Scientist: The target is an HTH luxR-type domain-containing protein from Alphaproteobacteria: MTAQFALDESAGLKGQGNSVAGCARWPINLYDVMTPRQLEIMLLLCEGMVNKQIAYELDVSIATIKVHIRNAITRLGAKNRTNAVAIVAANSAIFRNAAG

The starting nanobody, numbered sequentially along its chain, is: QVQLQESGGGLVQAGGSLKLSCTASGLTFNTIALGWFRQIARKKREFVASIILLNGRLNYLDSVKGRFIISRDDAKNTLYLQMNSLKPEDTAVYYCAARVMKVVGLLLEFEDYWGQGTQVTVSS

Folding the sequences together gives this model.
Amino acid sequence: MTAQFALDESAGLKGQGNSVAGCARWPINLYDVMTPRQLEIMLLLCEGMVNKQIAYELDVSIATIKVHIRNAITRLGAKNRTNAVAIVAANSAIFRNAAG
Amino acid sequence: QVQLQESGGGLVQAGGSLKLSCTASGLTFNTIALGWFRQIARKKREFVASIILLNGRLNYLDSVKGRFIISRDDAKNTLYLQMNSLKPEDTAVYYCAARVMKVVGLLLEFEDYWGQGTQVTVSS
């Protein structure tokens, strides 16, 4: 098998418009979806850490943390931060194993 | 909504070259990849090449590595496939494709968007 994670296994899902049913396999891995830093921060949010704690832990500014969170929200197509955290938590086996 | 339009297909002799183009519109921030697939008659579509939008990572089907080059012109929203050293086995309908990640409920799902296809025929 390729270095593909479980994300490839959903390749046959229908989209709107010109989607084609069936198994389209793309060689996509987790770091094609989110940057390593975005994923790291999202996992810390899932553990209940707040921006200040994460900034201290990663030795960066709170402003930097907020930018990464905003970019992760956009990348996931999430409604807001709370929704993004819920999405990551619900798919955590995929995200934690790849990050680990 | 993502819309894709291919062009550049045609008839070419073995050993020849052809360049496919795909104009893309409606790309979103959750678009993960752009790529090319092909369908040989009566077979499933097979992956040919892709470019990941986040990091620029390129991937190729093993049998086309070194012969095909995927590239993108962001200013024109156009994806290209330069096909060199073509073989009769490369004869297929070539499809431009986009992979979009979406959330349904709380689960991550992928949606694939496809162009209409362009025929490439490589004569011996």
């Amino acid at each position: 098998m390729t270095a593909q994670f479980a994300l490839d296994e959903s390749a046959g899902l229908k989209g709107q418009g010109n989607s084609v049913a069936g198994c389209a396999r793309w060689p996509i891995n987790l770091y094609d979806v989110m940057t390593p830093r975005q994923l790291e921060i999202m996992l810390l949010l899932c553990e209940g850490m707040v921006n200040k704690q994460i900034a201290y832990e990663l030795d960066v500014s709170i402003a930097t943390i907020k930018v990464h969170i905003r970019n992760a929200i956009t990348r996931l197509g999430a409604k807001n931060r709370t929704n993004a955290v819920a999405i990551v938590a619900a798919n955590s086996a995929i995200f934690r194993n790849a990050a680990g | 909504q993502v819309q894709l339009q291919e062009s550049g297909g045609g008839l070419v002799q073995a050993g020849g070259s052809l360049k496919l183009s795909c104009t893309a519109s409606g790309l979103t921030f959750n678009t993960i990849a752009l790529g090319w697939f092909r369908q040989i008659a009566r077979k499933k579509r097979e992956f040919v090449a892709s470019i990941i939008l986040l990091n620029g990572r390129l991937n190729y089907l093993d049998s086309v590595k070194g012969r095909f080059i995927i590239s993108r012109d962001d200013a024109k929203n156009t994806l290209y496939l330069q096909m060199n050293s073509l073989k009769p086995e490369d004869t297929a309908v070539y499809y431009c494709a986009a992979r979009v990640m979406k959330v349904v409920g709380l689960l991550l799902e992928f949606e694939d968007y496809w162009g209409q296809g362009t025929q490439v025929t490589v004569s011996s």

Colleague: All structures and outcomes here come from computation, with no affinity measured.

Scientist: What does F29Q/R99N do to the binder?

Colleague: Predicted affinity is higher. In CDR1, Q29 keeps phenylalanine's contact with target T74 and adds a backbone hydrogen bond to target R75, whose backbone now also bonds to binder N30. In CDR3, N99 gives up arginine's bond to the target's A24 backbone but stays against W26 and I28. Better CDR1 anchoring may explain the gain, though neither change is tested alone. This becomes the working design.

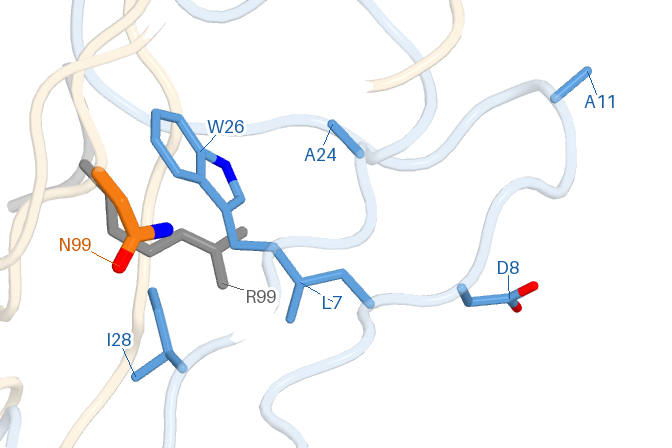
R99N near target A24, W26 and I28, with the old side chain gray, the new one orange and target residues blue. Dashes in these pictures mark polar contacts in a single prediction; the text goes by what most predictions agree on, which may be fewer bonds.

Scientist: And L34K, in CDR1?

Colleague: It ranks about the same. Leucine and lysine both only graze target W26, so the new charge probably has little to interact with there. Leucine stays.

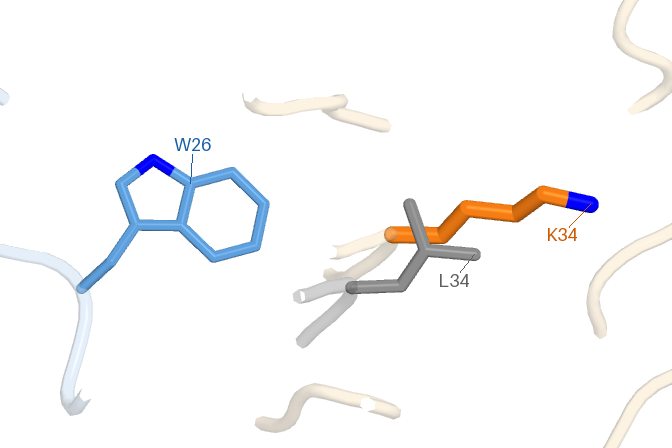
L34K with target W26.

Scientist: What about D112N, in CDR3?

Colleague: Predicted affinity is essentially unchanged. Asparagine keeps aspartate's hydrogen bond to target W26, though it no longer nestles against it. That suggests the bond doesn't require a negative charge. The change isn't kept.

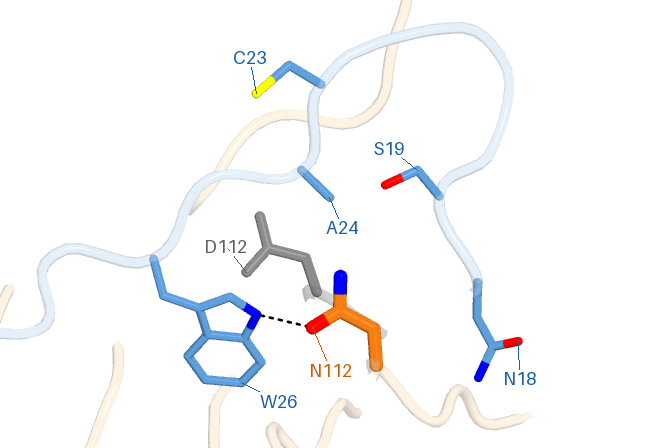
D112N near target A24 and W26.

Scientist: How does I32K/I52T fare?

Colleague: It is expected to hurt, so both isoleucines remain. Binder I32 lies against target I28 and D32. Lysine trades those contacts for a bond to the target's R75 backbone, while binder residues 29 to 31 lose their bonds to R75. T52, in CDR2, still touches target D32. The lysine may unsettle CDR1, but threonine's smaller surface could also contribute.

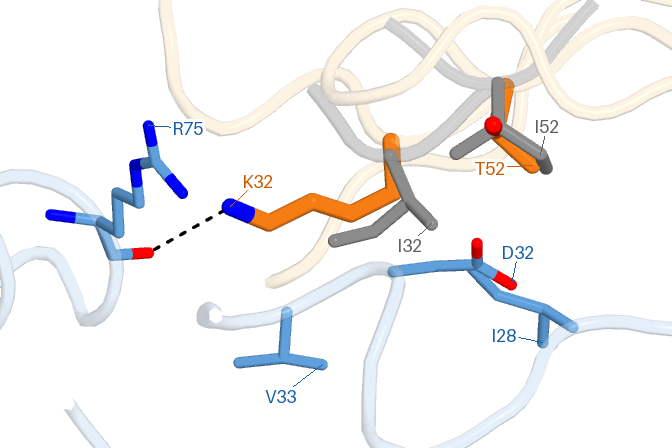
I32K/I52T near target I28, D32, V33 and R75.

Scientist: What happens with E111S, in CDR3?

Colleague: There is no clear predicted gain or loss. Glutamate merely brushes target G17, and serine brushes target M1, so this position seems peripheral. The working design stands.

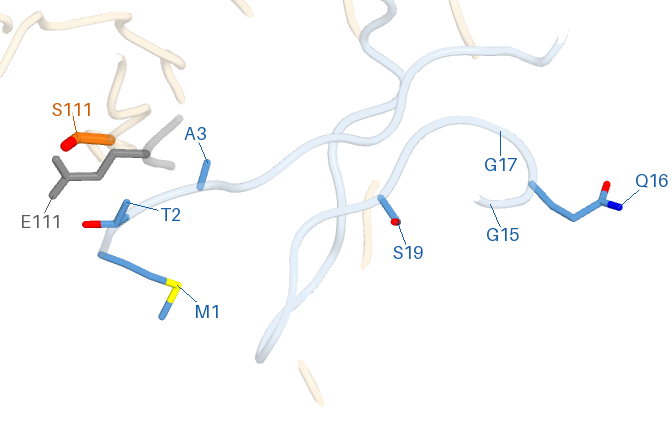
E111S near target M1, Q16 and G17.

Scientist: And N30K/S50H?

Colleague: That mutant ranks lower and is dropped. K30 loses asparagine's bond to the target's R75 backbone and only skims R75 to G77. In CDR2, H50 keeps serine's contact with target W26 and also reaches P27. Either the missing bond or crowding by histidine could be responsible.

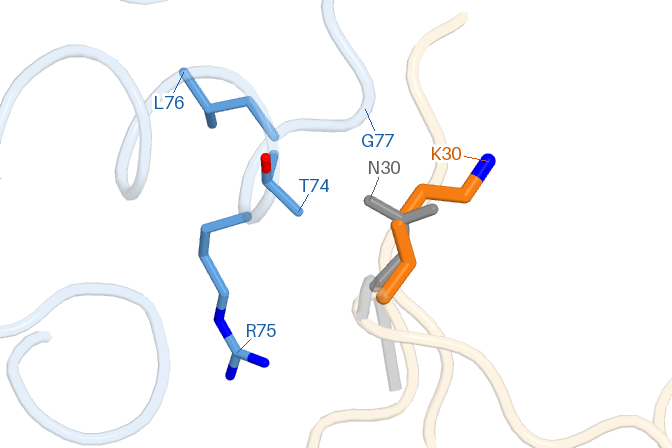
N30K near target T74, R75, L76 and G77.

Scientist: What about L107A/D112M, both in CDR3?

Colleague: That brings a large predicted loss. Position 107 hardly meets the target before or after. M112 still touches target W26 but cannot keep the hydrogen bond, and binder W114 loses target A24. Since asparagine preserves the bond and is tolerated, I suspect position 112 needs a polar partner for W26, although L107 might help shape the loop. Neither change is kept.

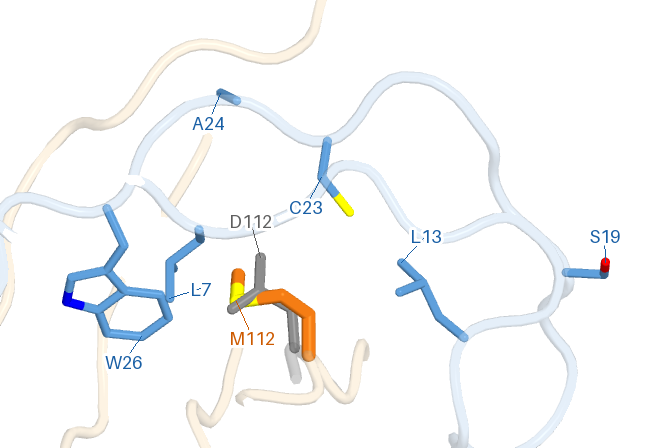
D112M near target A24 and W26.

Scientist: What does I32Y do?

Colleague: Predicted affinity is lower, so isoleucine stays. Tyrosine retains target I28 and D32, adds V33 and bonds to the backbone of N29. But the binder shifts, and its N55 and R57 lose bonds to the target backbone at Y31 and P27. The ring probably wins its contacts at the expense of the wider fit.

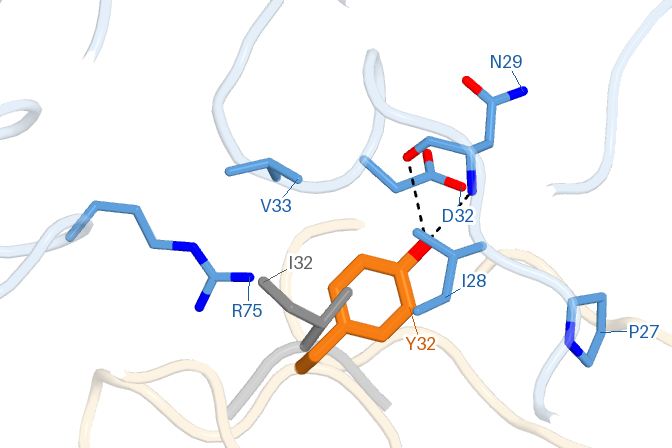
I32Y near target I28, N29, D32 and V33.

Scientist: And N30D/A97D?

Colleague: It ranks far lower and is discarded. D30 loses the bond to the target's R75 backbone, plausibly because aspartate, unlike asparagine, has no side-chain hydrogen to donate. In CDR3, A97 rests against target W26. Aspartate adds a hydrogen bond there, but burying its charge could cost more than that repays.

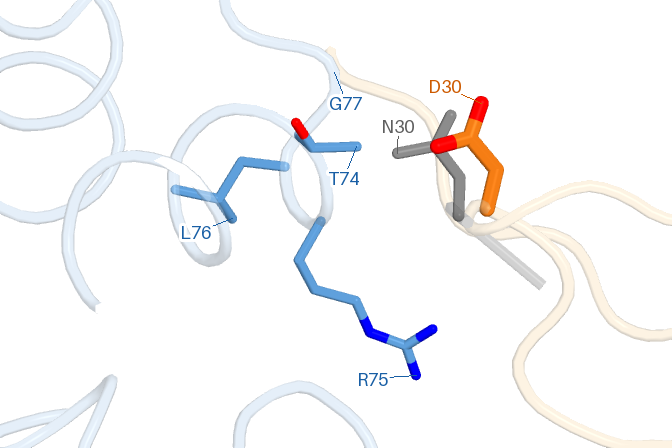
N30D near target R75 and its neighbors.

Scientist: What about Q29D?

Colleague: The ranking holds about level, and glutamine stays. Aspartate keeps both the contact with target T74 and the bond to target R75. That bond uses the binder's backbone, which may be why either side chain serves.

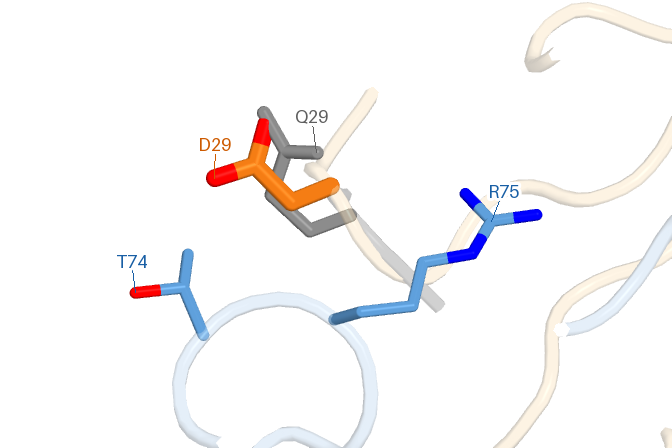
Q29D with target T74 and R75.

Scientist: How does N30S/F110Y come out?

Colleague: As a predicted loss, so it is set aside. Serine still bonds to the target's R75 backbone. In CDR3, F110 lies against target F5 in this comparison, whereas tyrosine only grazes L13 and G15. The added hydroxyl may suit a hydrophobic contact poorly, though the shorter serine could share the blame.

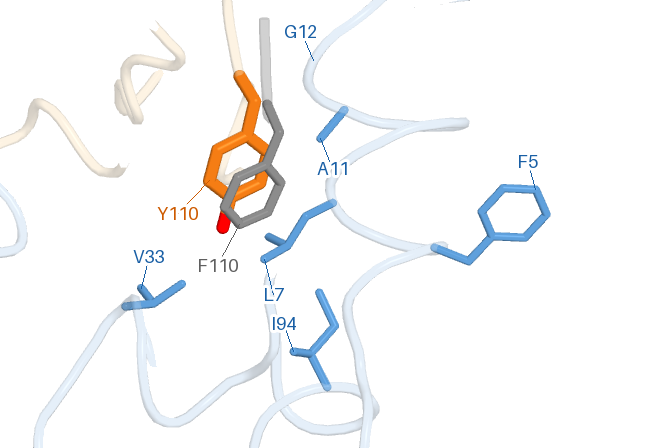
F110Y near target F5, L7 and V33.

Scientist: And L108I/E111V, in CDR3?

Colleague: It is expected to help, and becomes the working design. I108 keeps leucine's contacts with target I87, N91 and F95 and its backbone bond to N91, and adds I94. V111 has no lasting target contact. Isoleucine may fit this largely hydrophobic helical surface better, but valine could also act through the loop's shape.

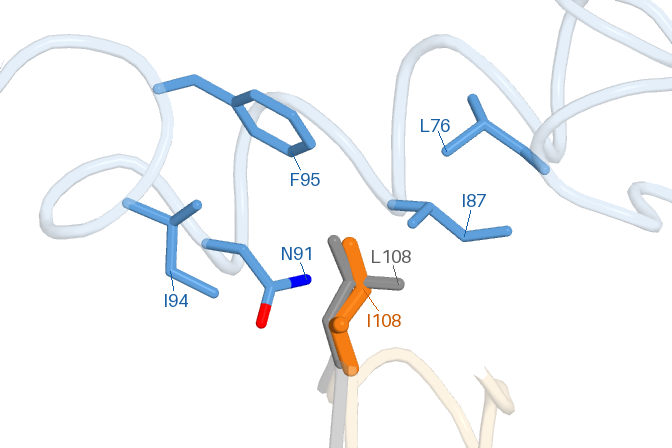
L108I near target I87, N91, I94 and F95.

Scientist: What does R57K/V103M do?

Colleague: It ranks lower, and neither change carries forward. In CDR2, lysine preserves the salt bridge to target D32 but loses arginine's bond to the P27 backbone, and binder N55 loses its bond to target Y31. In CDR3, methionine touches target I87 just as valine does. Arginine's broader hydrogen-bonding group may matter, though methionine's extra length can't be ruled out.

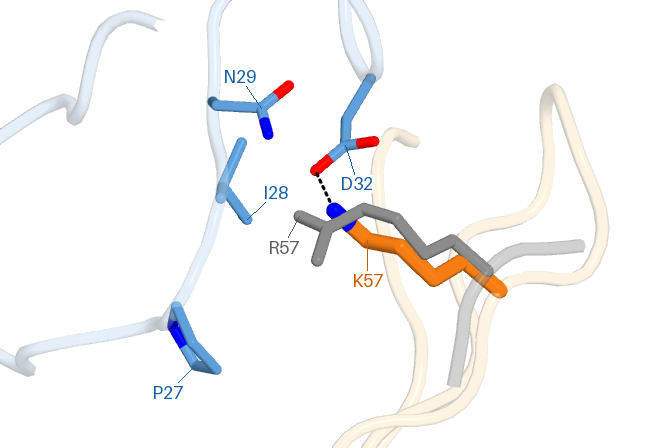
R57K near target P27 and D32.

Scientist: What about L54S/L106G?

Colleague: Predicted affinity is much lower. In CDR2, L54 covers target M34, T35 and R75, while serine offers only a bond to the D32 backbone. In CDR3, G106 keeps the backbone bond to target N91 but loses leucine's contacts with A86 and A90. Stripping hydrophobic surface from both sites is the likely cost, so the leucines stay.

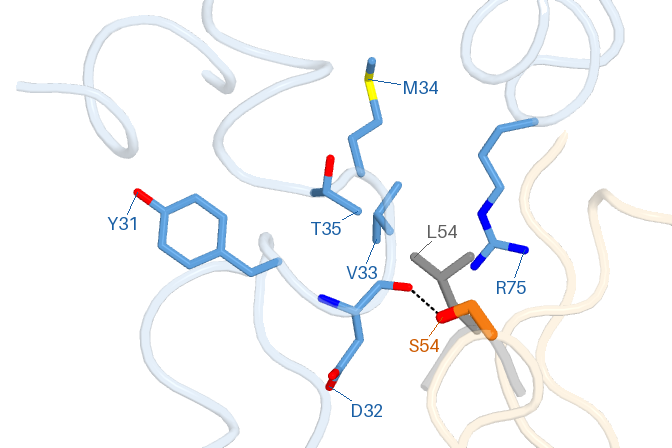
L54S near target D32, M34, T35 and R75.

Scientist: And Q29Y/S50Y?

Colleague: It is expected to hurt badly and isn't kept. Y29 still touches target T74, but binder positions 29 and 30 lose their bonds to R75. Y50 retains target W26 and adds contact with P27 and a bond to its backbone, yet the binder shifts and its N59 no longer rests against P27. Both mutants with a ring at 50 rank lower, hinting at limited room, though each carries a second change.

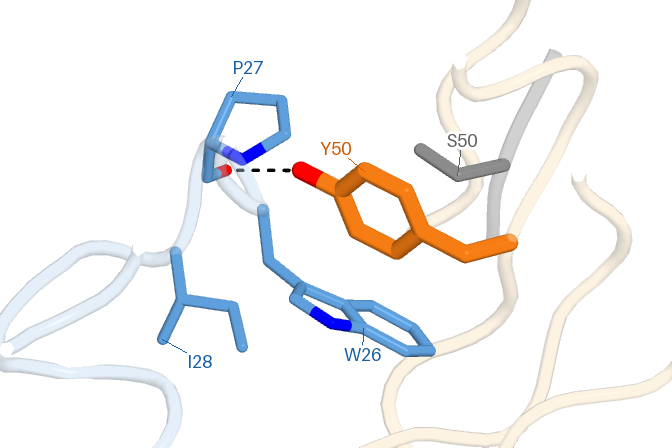
S50Y near target W26, P27 and I28.

Scientist: How about N99Y/F110I?

Colleague: That gives a predicted loss, leaving the working design as it is. Y99 touches target W26 and I28, as asparagine does. F110 here meets target L7 and V33, while isoleucine only skims G15 and Q16. Binder N30, T31 and N55 also lose bonds to the target. Phenylalanine may reach hydrophobic partners best, but those partners vary between models, so I'm cautious.

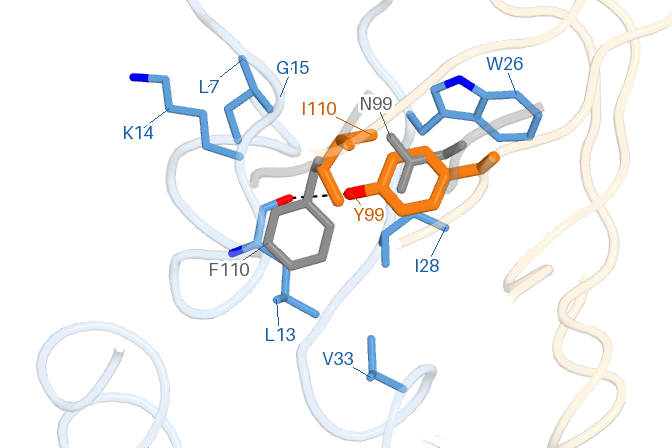
N99Y/F110I near target L7, G15, W26, I28 and V33.

Scientist: And A33I/N99D?

Colleague: The mutant ranks far lower and is dropped. In CDR1, I33 touches target W26 as alanine does, while D99 keeps W26 but loses I28. Extra bulk or a charge beside the tryptophan could be costly, but the contacts alone don't explain so large a drop.

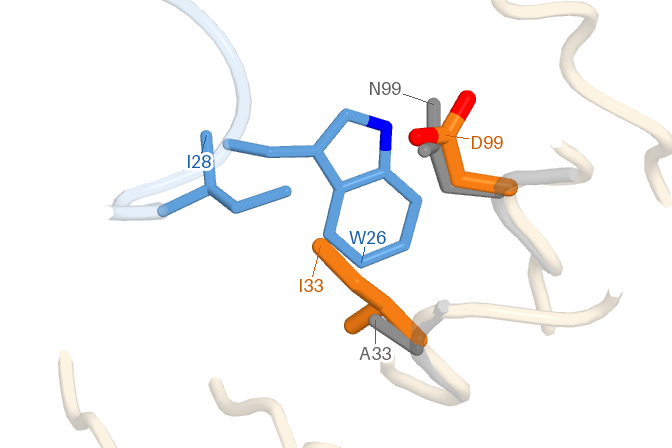
A33I/N99D near target W26 and I28, with the old binder laid onto the new pose.

Scientist: What does N30Q do?

Colleague: Predicted affinity is higher, and the change is kept. Asparagine bonds to the target backbone at R75 alone. Glutamine bonds at both T74 and R75 and also lies against L76. Its extra methylene apparently gives the amide better reach, outweighing the contacts that binder T31 and M101 lose with target R75.

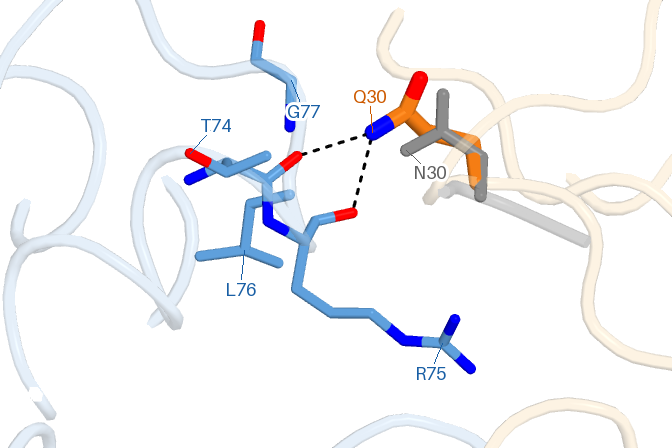
N30Q near target T74, R75, L76 and G77.

Scientist: Which design is best overall?

Colleague: The one carrying F29Q/N30Q/R99N/L108I/E111V, which ranks far higher than the start and has a confidently predicted interface: QVQLQESGGGLVQAGGSLKLSCTASGLTQQTIALGWFRQIARKKREFVASIILLNGRLNYLDSVKGRFIISRDDAKNTLYLQMNSLKPEDTAVYYCAANVMKVVGLLIEFVDYWGQGTQVTVSS

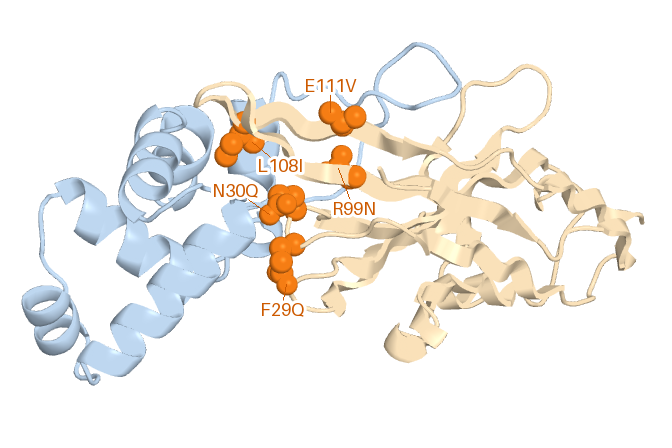
The final complex, with the target pale blue, the binder pale orange and side chains that differ from the start as orange spheres.

Scientist: So what does this target want from a binder?

Colleague: Around target W26, the predictions favor small binder residues at 33, 50 and 97, asparagine at 99, and a hydrogen-bonding aspartate or asparagine at 112. Near target T74 to L76, they favor glutamine at binder position 30, with glutamine or aspartate at 29. Target D32 is met by binder N55 and R57, with I32 and I52 alongside.

They also favor hydrophobic cover: binder L54 over target M34 and T35, binder V103, L106 and I108 along the helical surface from target A86 to F95, and phenylalanine at binder position 110.

They disfavor lysine or tyrosine at binder position 32, added bulk or negative charge against target W26, and shrinking binder L54 and L106. Much of this rests on paired changes, so single positions remain uncertain. A new contact is a poor guide when it comes with a shifted binder and broken bonds elsewhere.